The starting design is an antibody Fv directed against a DUF2283 domain-containing protein from Cyanobacteriota.

Target sequence: MALTQSIEISRYLNIAKALQTVEQRSCWMMFDAEADVLYINFQNPAQAATDSEVTDDDVVIRYIGDQVIGLTILSVSQR

Starting design: VH: EVKLVESGGDLVKPGGSLKLSCAASGFDFEFFAFSWVRQTPDKRLEWVATIAEDADEKYYPDSVKGRFTISRDNAKNTLYLQIDSLKSEDTAIYFCARELDELLFYYWGQGTSVTVSS VL: DIVMTQSPATLSVTPGDRVSLSCRASQTVNGFLHWYQQKSHESPRLLIKFASKLESGIPSRFSGSGSGSDFTLSINSVEPEDVGVYYCQNSYSLPATFGGGTKLEIK

This is the structural model for those sequences.
């Protein structure tokens, strides 16, 4: 059997549904399962923030000036 | 499994140079920022360099600025630290670290030892 | 630069003791405060991120508290395996800075 990774398309359709309500139309995402962190960056490549805040909902919001450039979503599995 | 392995530490004379390497595996290297953190003989920890996912974004404390250069080769999954004009206070164990968030050191290598002695 | 001051320098305890380690920043770090454990001949290991968020795989006997510039790492029942040095670290601003460490040892 050739090495083929199966993709469960229905899980990615859920992402499509969620994206309908977001303002940012492009982003780069990486899920680090070992760290239980989802990185969402609105710039490619990701750049260092000039300011950041951590929310009560366990999200780090990264800024350059007034512009949000990325989100670091902590504790993904507990959501 | 995430793995970071430093190498290149040595005994060098003051004024000398050394290039440290950190070989990374078990994750998508290009999507992460990296730092070097050193531990001096008195066990104090000092951050000495950061390189962002954008390899042109580099940061250093004043204690090493102008003498240390961090770099990355995403094709080889390798982080580097060039240390020039070495001083006795640069004697330390040098760790590479993968950041979770900016300046938050999540994964650490085992360290490589640099000794600067006349 | 934000100076991180840890106390006590050394803490000698008996297994089962509840202990608290102090970390003070010279100015607010707004919750960008992290705790590391370093055992003998090992590299540091992240214990607690953002003052109070326990890292995955760390025993629940560890907890962190505090805000602004004053922070505490607590171990509610010390185990012999907890021997090591504990560092707090600021990631709020450049340069990132570490406290001098608190050595935890068993009597």
């Amino acid at each position: 059997m050739a090495l083929t990774q199966s993709i469960e398309i229905s899980r990615y359709l859920n992402i499509a549904k969620a994206l309908q309500t977001v303002e940012q139309r492009s982003c780069w995402m990486m899920f680090d399962a070992e760290a239980d962190v989802l990185y969402i960056n609105f710039q490619n490549p990701a750049q260092a923030a000039t300011d950041s805040e951590v929310t009560d909902d366990d999200v780090v919001i990264r800024y350059i000036g007034d512009q949000v450039i990325g989100l670091t979503i902590l504790s993904v599995s507990q959501r | 499994e995430v793995k970071l392995v430093e190498s290149g530490g040595d005994l060098v004379k003051p004024g000398g140079s050394l290039k440290l390497s950190c070989a990374a595996s078990g994750f998508d290297f290009e999507f992460f920022a990296f730092s070097w953190v050193r531990q001096t003989p008195d066990k104090r920890l000092e951050w000495v360099a950061t390189i962002a996912e954008d390899a042109d974004e580099k940061y250093y404390p004043d204690s090493v600025k102008g003498r240390f250069t961090i770099s990355r080769d995403n094709a080889k999954n390798t982080l580097y630290l060039q240390i020039d004009s070495l001083k006795s206070e640069d004697t330390a164990i040098y760790f590479c670290a993968r950041e979770l968030d900016e300046l938050l050191f999540y994964y650490w290598g085992q360290g490589t030892s640099v000794t600067v002695s006349s | 630069d934000i100076v991180m001051t840890q106390s006590p320098a050394t803490l000698s305890v008996t297994p089962g003791d509840r202990v608290s380690l102090s970390c003070r920043a010279s100015q607010t770090v707004n919750g960008f405060l992290h705790w590391y454990q370093q055992k003998s001949h090992e590299s540091p290991r992240l214990l607690i991120k953002f003052a109070s968020k326990l890292e995955s795989g760390i025993p629940s006997r560890f907890s962190g508290s505090g805000s602004g510039s004053d922070f505490t790492l607590s171990i509610n029942s010390v185990e012999p395996e907890d021997v090591g040095v504990y560092y707090c670290q600021n990631s709020y601003s450049l340069p990132a800075t570490f406290g001098g460490g608190t050595k935890l040892e068993i009597k």

Numbering is sequential along each chain. The structures are models, and every binding outcome is a prediction drawn from them rather than a measurement.

Heavy-chain CDR-H3 lies across the target's strands, reaching D32, V37, Y39, V60, R62 and T72, with its end beside loop residues E34 and A35. CDR-H2 meets the target loop running from P45 to A49, and heavy-chain F32 rests on M30 and Y39. The light chain covers target S52 to V54, D58, V60 and L74. Each variant is built on, and compared with, the best design so far, called the incumbent.

## Variant 1: heavy-chain 107

Changing Y to P at heavy-chain position 107, in CDR-H3, is predicted to be severely damaging. The tyrosine hydrogen-bonds to target E34, whereas the variant cannot be placed reliably. Proline restricts the backbone and lacks an amide hydrogen, so it may distort the loop's base.

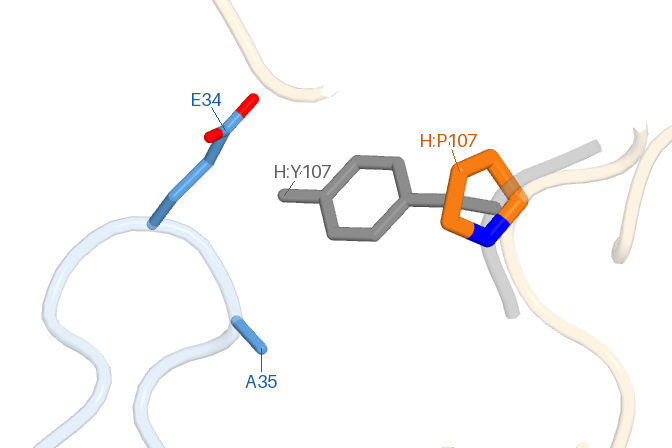
Heavy-chain Y to P at position 107, with the old side chain in gray, the new in orange and target E34 and A35 in blue. Throughout, dashed lines are the polar contacts of just the one model drawn; a bond that most other predictions lack is treated as absent in the text.

## Variant 2: heavy-chain 99

With E to R at heavy-chain position 99, predicted affinity decreases. The glutamate only grazes target Y39, and the variant has no dependable bound model. Contacts explain little here, though reversing a charge may unsettle CDR-H3.

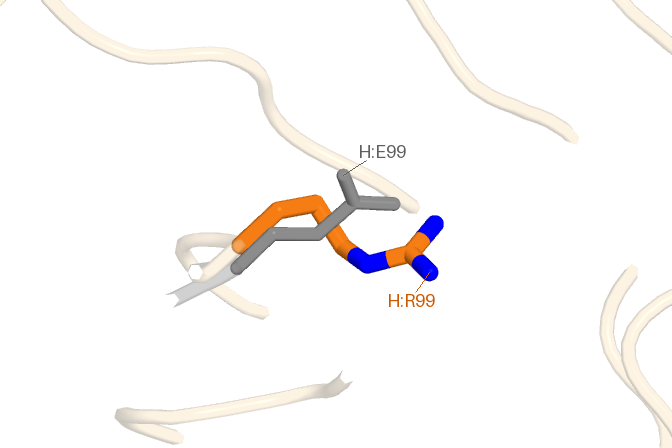
Heavy-chain E to R at position 99, with no target residue near enough to draw.

## Variant 3: heavy-chain 52

A to Y at heavy-chain position 52 comes out ahead in the prediction. The alanine has no lasting target contact, while the tyrosine packs against target A48, as heavy-chain E57 now does too. The ring probably fills vacant space between CDR-H2 and the target loop. This variant becomes the incumbent.

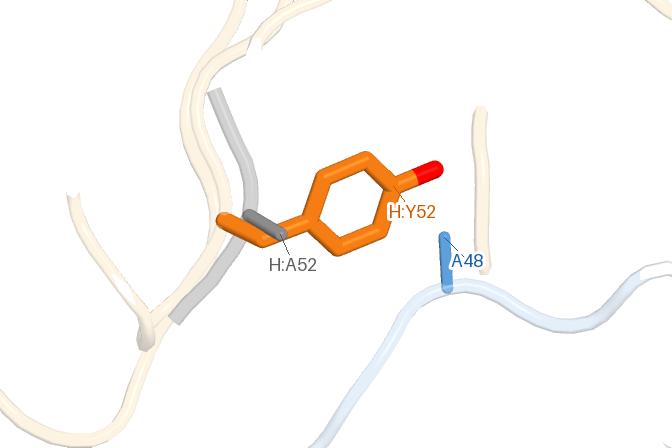
Heavy-chain A to Y at position 52, with target A48.

## Variant 4: heavy-chain 52 and 54

Pairing Y to W at heavy-chain position 52 with D to N at position 54 leaves computed binding about level. Tryptophan extends the contact from target A48 to A46 and Q47, and asparagine stays against P45. However, heavy-chain E57 loses its packing and backbone hydrogen bond with A48, which may offset the wider coverage. Neither substitution is kept.

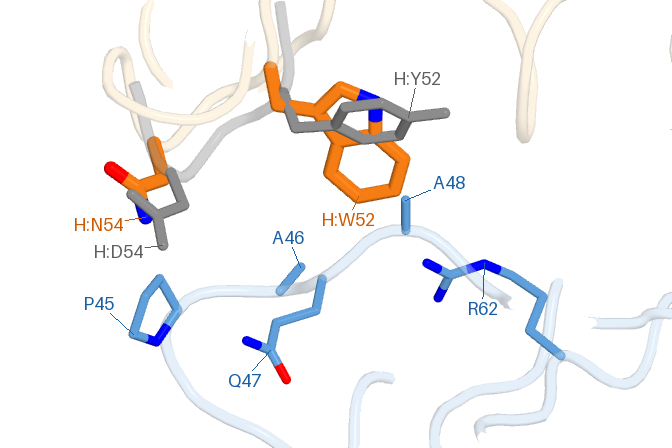
Heavy-chain Y to W at position 52 and D to N at 54, with target P45 to A48 and R62.

## Variant 5: light-chain 56

S to V at light-chain position 56, in CDR-L2, is predicted to be tolerated, without benefit. Serine makes no consistent target contact, and valine merely brushes target E34, A35 and D36. This acidic loop probably offers little burial to a small hydrophobic group, and the incumbent stands.

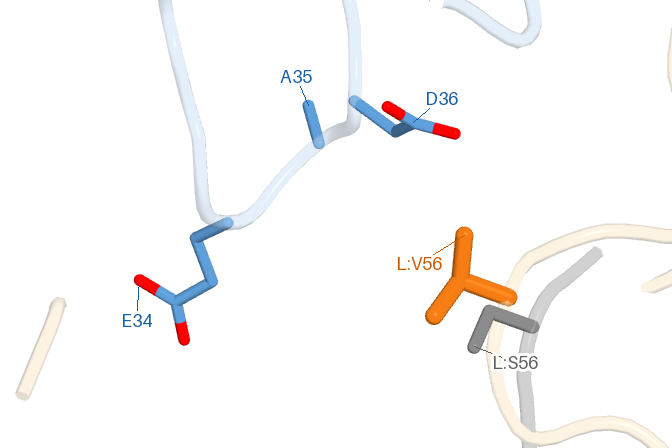
Light-chain S to V at position 56, with target E34, A35 and D36.

## Variant 6: heavy-chain 53 and 57

Computed binding goes up with E to Q at both heavy-chain positions 53 and 57. Q53 settles against target A46, which the glutamate only skimmed. Q57 adds a hydrogen bond to target Q47 and retains the one to the A48 backbone. Elsewhere, heavy-chain F31 gains packing on target M30 and Y39.

Glutamine can donate as well as accept hydrogen bonds, and may suit this uncharged loop better than a carboxylate. Neither substitution is tested alone, and both enter the incumbent.

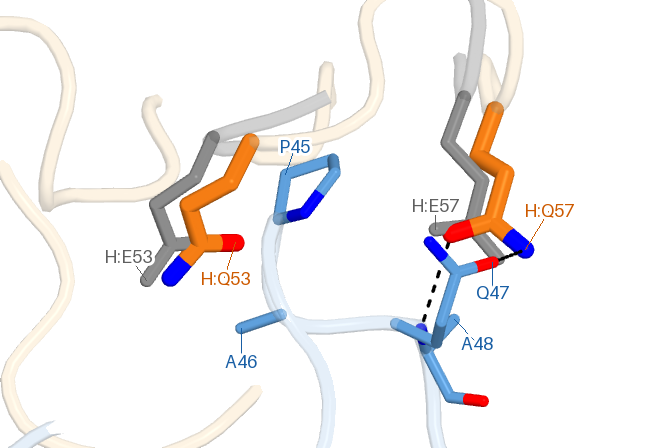
Heavy-chain E to Q at positions 53 and 57, with target P45 to A48.

## Variant 7: light-chain 32

F to R at light-chain position 32, in CDR-L1, ranks worse in the prediction. Phenylalanine spans target S52, E53, V54 and V60. Arginine forms a salt bridge with target D51 and hydrogen bonds with S52, but leaves E53 and both valines, and heavy-chain contacts with Q47 and V60 are also lost. Exposed polar bonds apparently repay less than covering this hydrophobic patch, so F32 stays.

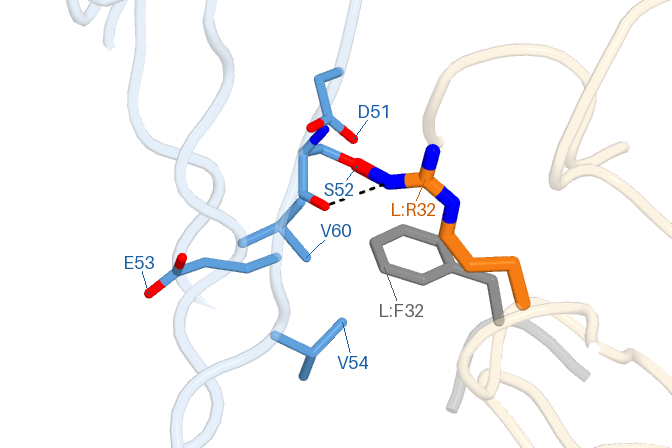
Light-chain F to R at position 32, with target D51 to V54 and V60.

## Variant 8: heavy-chain 101

Predicted affinity hardly moves with D to N at heavy-chain position 101. Asparagine preserves the hydrogen bond to target T72 but gives up packing on V60, and heavy-chain E102 slips off A48. The negative charge seems dispensable, although the substitution is not adopted.

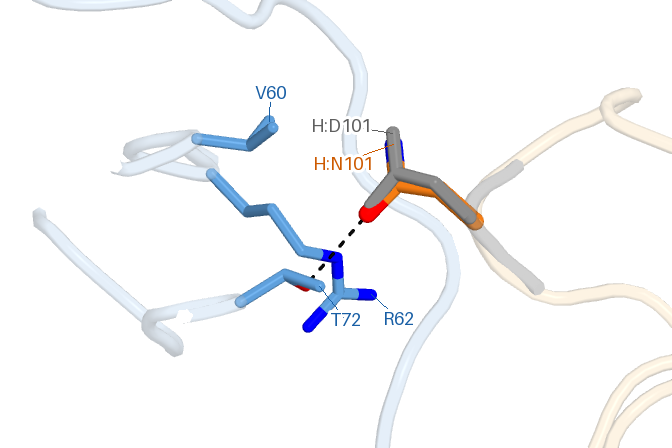
Heavy-chain D to N at position 101, with target V60, R62 and T72.

## Variant 9: light-chain 55

E to V at light-chain position 55 makes no clear difference to the prediction. The glutamate's faint contact with target A35 disappears, as does the hydrogen bond from heavy-chain Y107 to E34, while CDR-H1 gains packing on target W28 to M30. Position 55 appears peripheral, and the incumbent is retained.

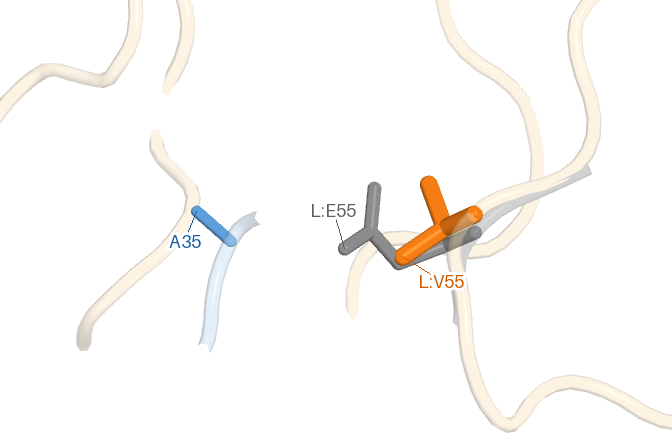
Light-chain E to V at position 55, with target A35.

## Variant 10: heavy-chain 99 and 106

Together, E to M at heavy-chain position 99 and Y to W at position 106 come out far behind in the prediction. Methionine, like glutamate, scarcely reaches target Y39. Tryptophan extends from target A35 onto V37, while heavy-chain L100 loses both V37 and its backbone hydrogen bond to Y39. The larger ring may displace L100, but losing E99, as in variant 2, could also be responsible. Both are discarded.

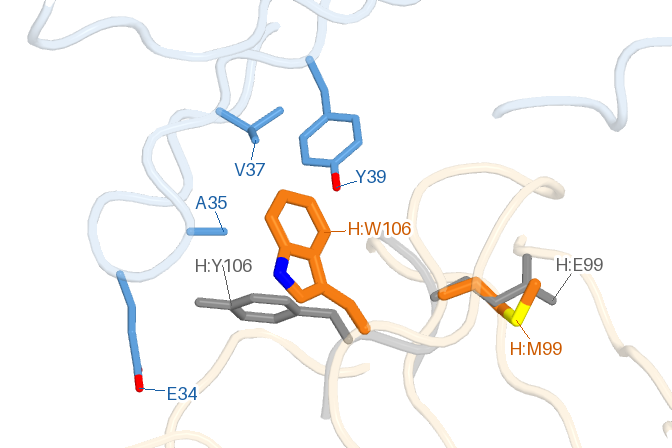
Heavy-chain E to M at position 99 and Y to W at 106, with target E34, A35, V37 and Y39.

## Variant 11: heavy-chain 28

D to E at heavy-chain position 28, in CDR-H1, ranks about the same in the prediction. Either acid makes only glancing contact with target M30, so the extra length finds no new partner. D28 remains.

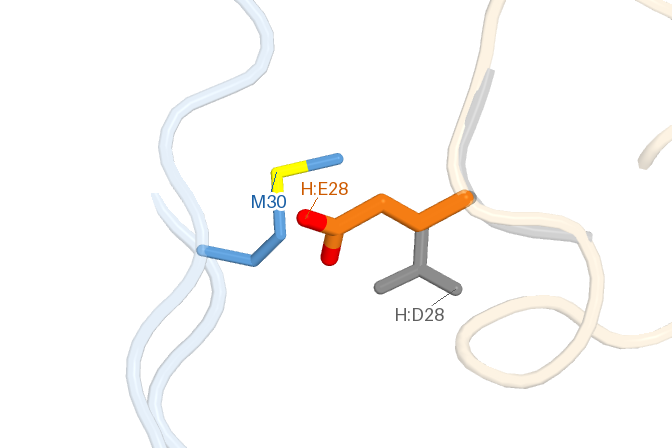
Heavy-chain D to E at position 28, with target M30.

## Variant 12: heavy-chain 107

Y to K at heavy-chain position 107 is predicted to be advantageous. Tyrosine packs against and hydrogen-bonds to target E34, which lysine only just reaches. Meanwhile, heavy-chain framework residue V2 gains a backbone hydrogen bond to E34, and heavy-chain Q57 gains packing on A48.

Lysine may complement the acidic loop at a distance or make room for V2. The result also suggests that proline's penalty in variant 1 arises from the backbone rather than the missing hydroxyl. K107 joins the incumbent.

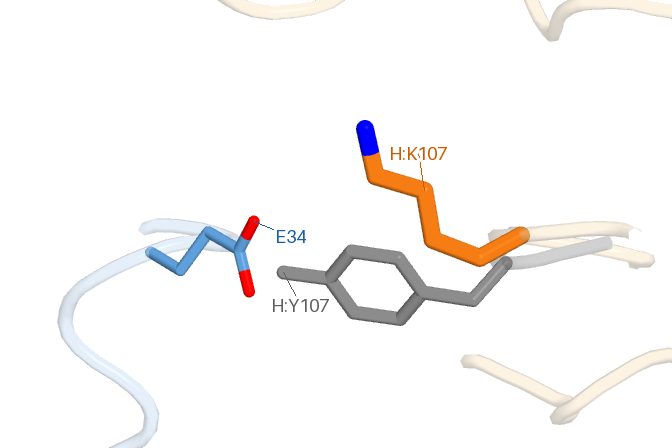
Heavy-chain Y to K at position 107, with target E34.

## Variant 13: heavy-chain 102

With E to D at heavy-chain position 102, computed binding holds steady. The shorter acid loses packing on target A48 and A49 but keeps the salt bridge to R62 and the hydrogen bond to the A49 backbone. The carboxylate seems to matter more than its reach. The incumbent keeps E102.

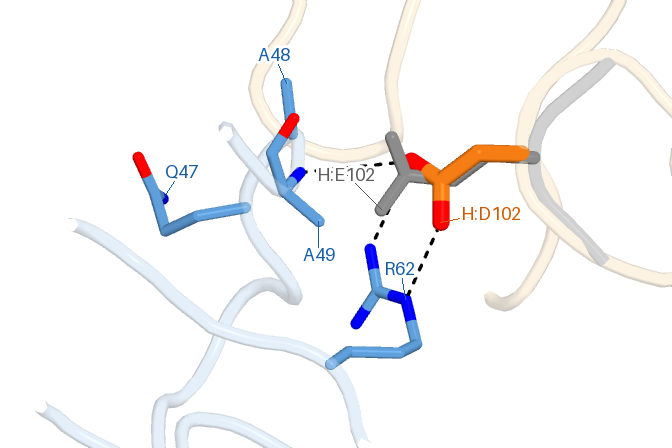
Heavy-chain E to D at position 102, with target Q47 to A49 and R62.

## Variant 14: heavy-chain 102 and light-chain 92

Combining E to D at heavy-chain position 102 with Y to R at light-chain position 92 is neutral in the prediction. D102 behaves as before. In CDR-L3, arginine trades tyrosine's marginal contact with target S52 for a salt bridge to D51. Since D102 alone is neutral, the bridge appears to add little, perhaps because water competes for it. Neither is carried forward.

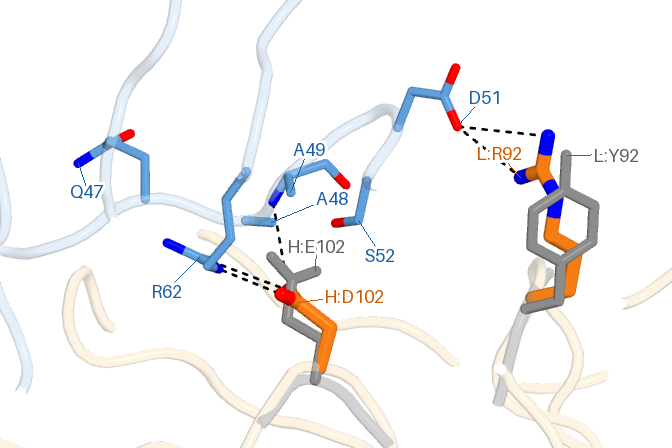
Heavy-chain E to D at position 102 and light-chain Y to R at 92, with target A49, D51, S52 and R62.

## Variant 15: heavy-chain 100 and 101

Predicted affinity decreases sharply with L to W at heavy-chain position 100 and D to E at position 101. Tryptophan packs on target Y39, N41 and T72 and hydrogen-bonds to T72, but forfeits leucine's V37 contact and backbone bond to Y39. Glutamate still bonds to T72 but leaves V60, as does light-chain F32. The added bulk probably unseats CDR-H3, though the two effects cannot be separated. Both are set aside.

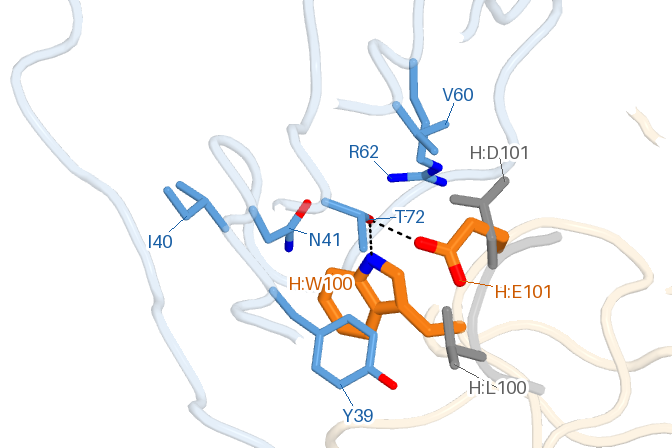
Heavy-chain L to W at position 100 and D to E at 101, with the old binder overlaid on the new pose and target Y39, N41, V60 and T72.

## Design and target preferences

The best design is variant 12, carrying heavy-chain Y52, Q53, Q57 and K107. It ranks far better than the start in the prediction, with a confidently modelled interface.

Final design: VH: EVKLVESGGDLVKPGGSLKLSCAASGFDFEFFAFSWVRQTPDKRLEWVATIYQDADQKYYPDSVKGRFTISRDNAKNTLYLQIDSLKSEDTAIYFCARELDELLFYKWGQGTSVTVSS VL: DIVMTQSPATLSVTPGDRVSLSCRASQTVNGFLHWYQQKSHESPRLLIKFASKLESGIPSRFSGSGSGSDFTLSINSVEPEDVGVYYCQNSYSLPATFGGGTKLEIK

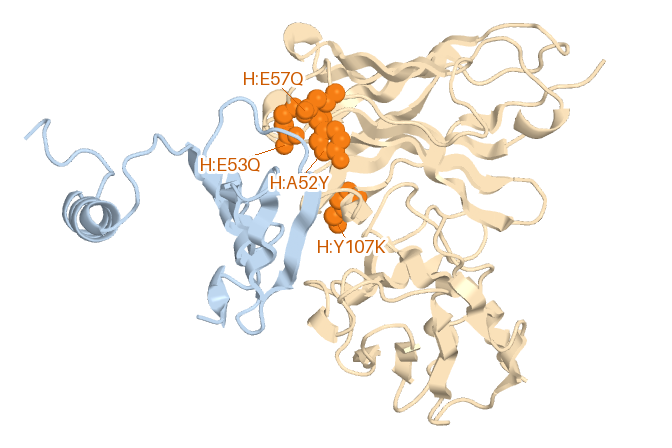
The final complex, with the target in pale blue, the binder in pale orange and side chains that differ from the start as orange spheres.

The predictions favor preserving the CDR-H3 core: heavy-chain R98 paired with target D32, L100 on V37 and bonded through its backbone to Y39, a small hydrogen-bonding residue at 101 for T72, and an acid at 102 for R62. Aromatic rings cover the hydrophobic patches, with heavy-chain F31 and F32 on target M30 and Y39, and light-chain F32 and F50 on V54 and V60. Light-chain K53 pairs with target D58.

At the edges, the predictions favor an aromatic at heavy-chain 52 and glutamines at 53 and 57 against target A46 to A48, with lysine at 107 near E34. They disfavor proline at heavy-chain 107, arginine at 99, the tryptophan-containing pairs tried in CDR-H3, and giving up light-chain F32 for a salt bridge to target D51.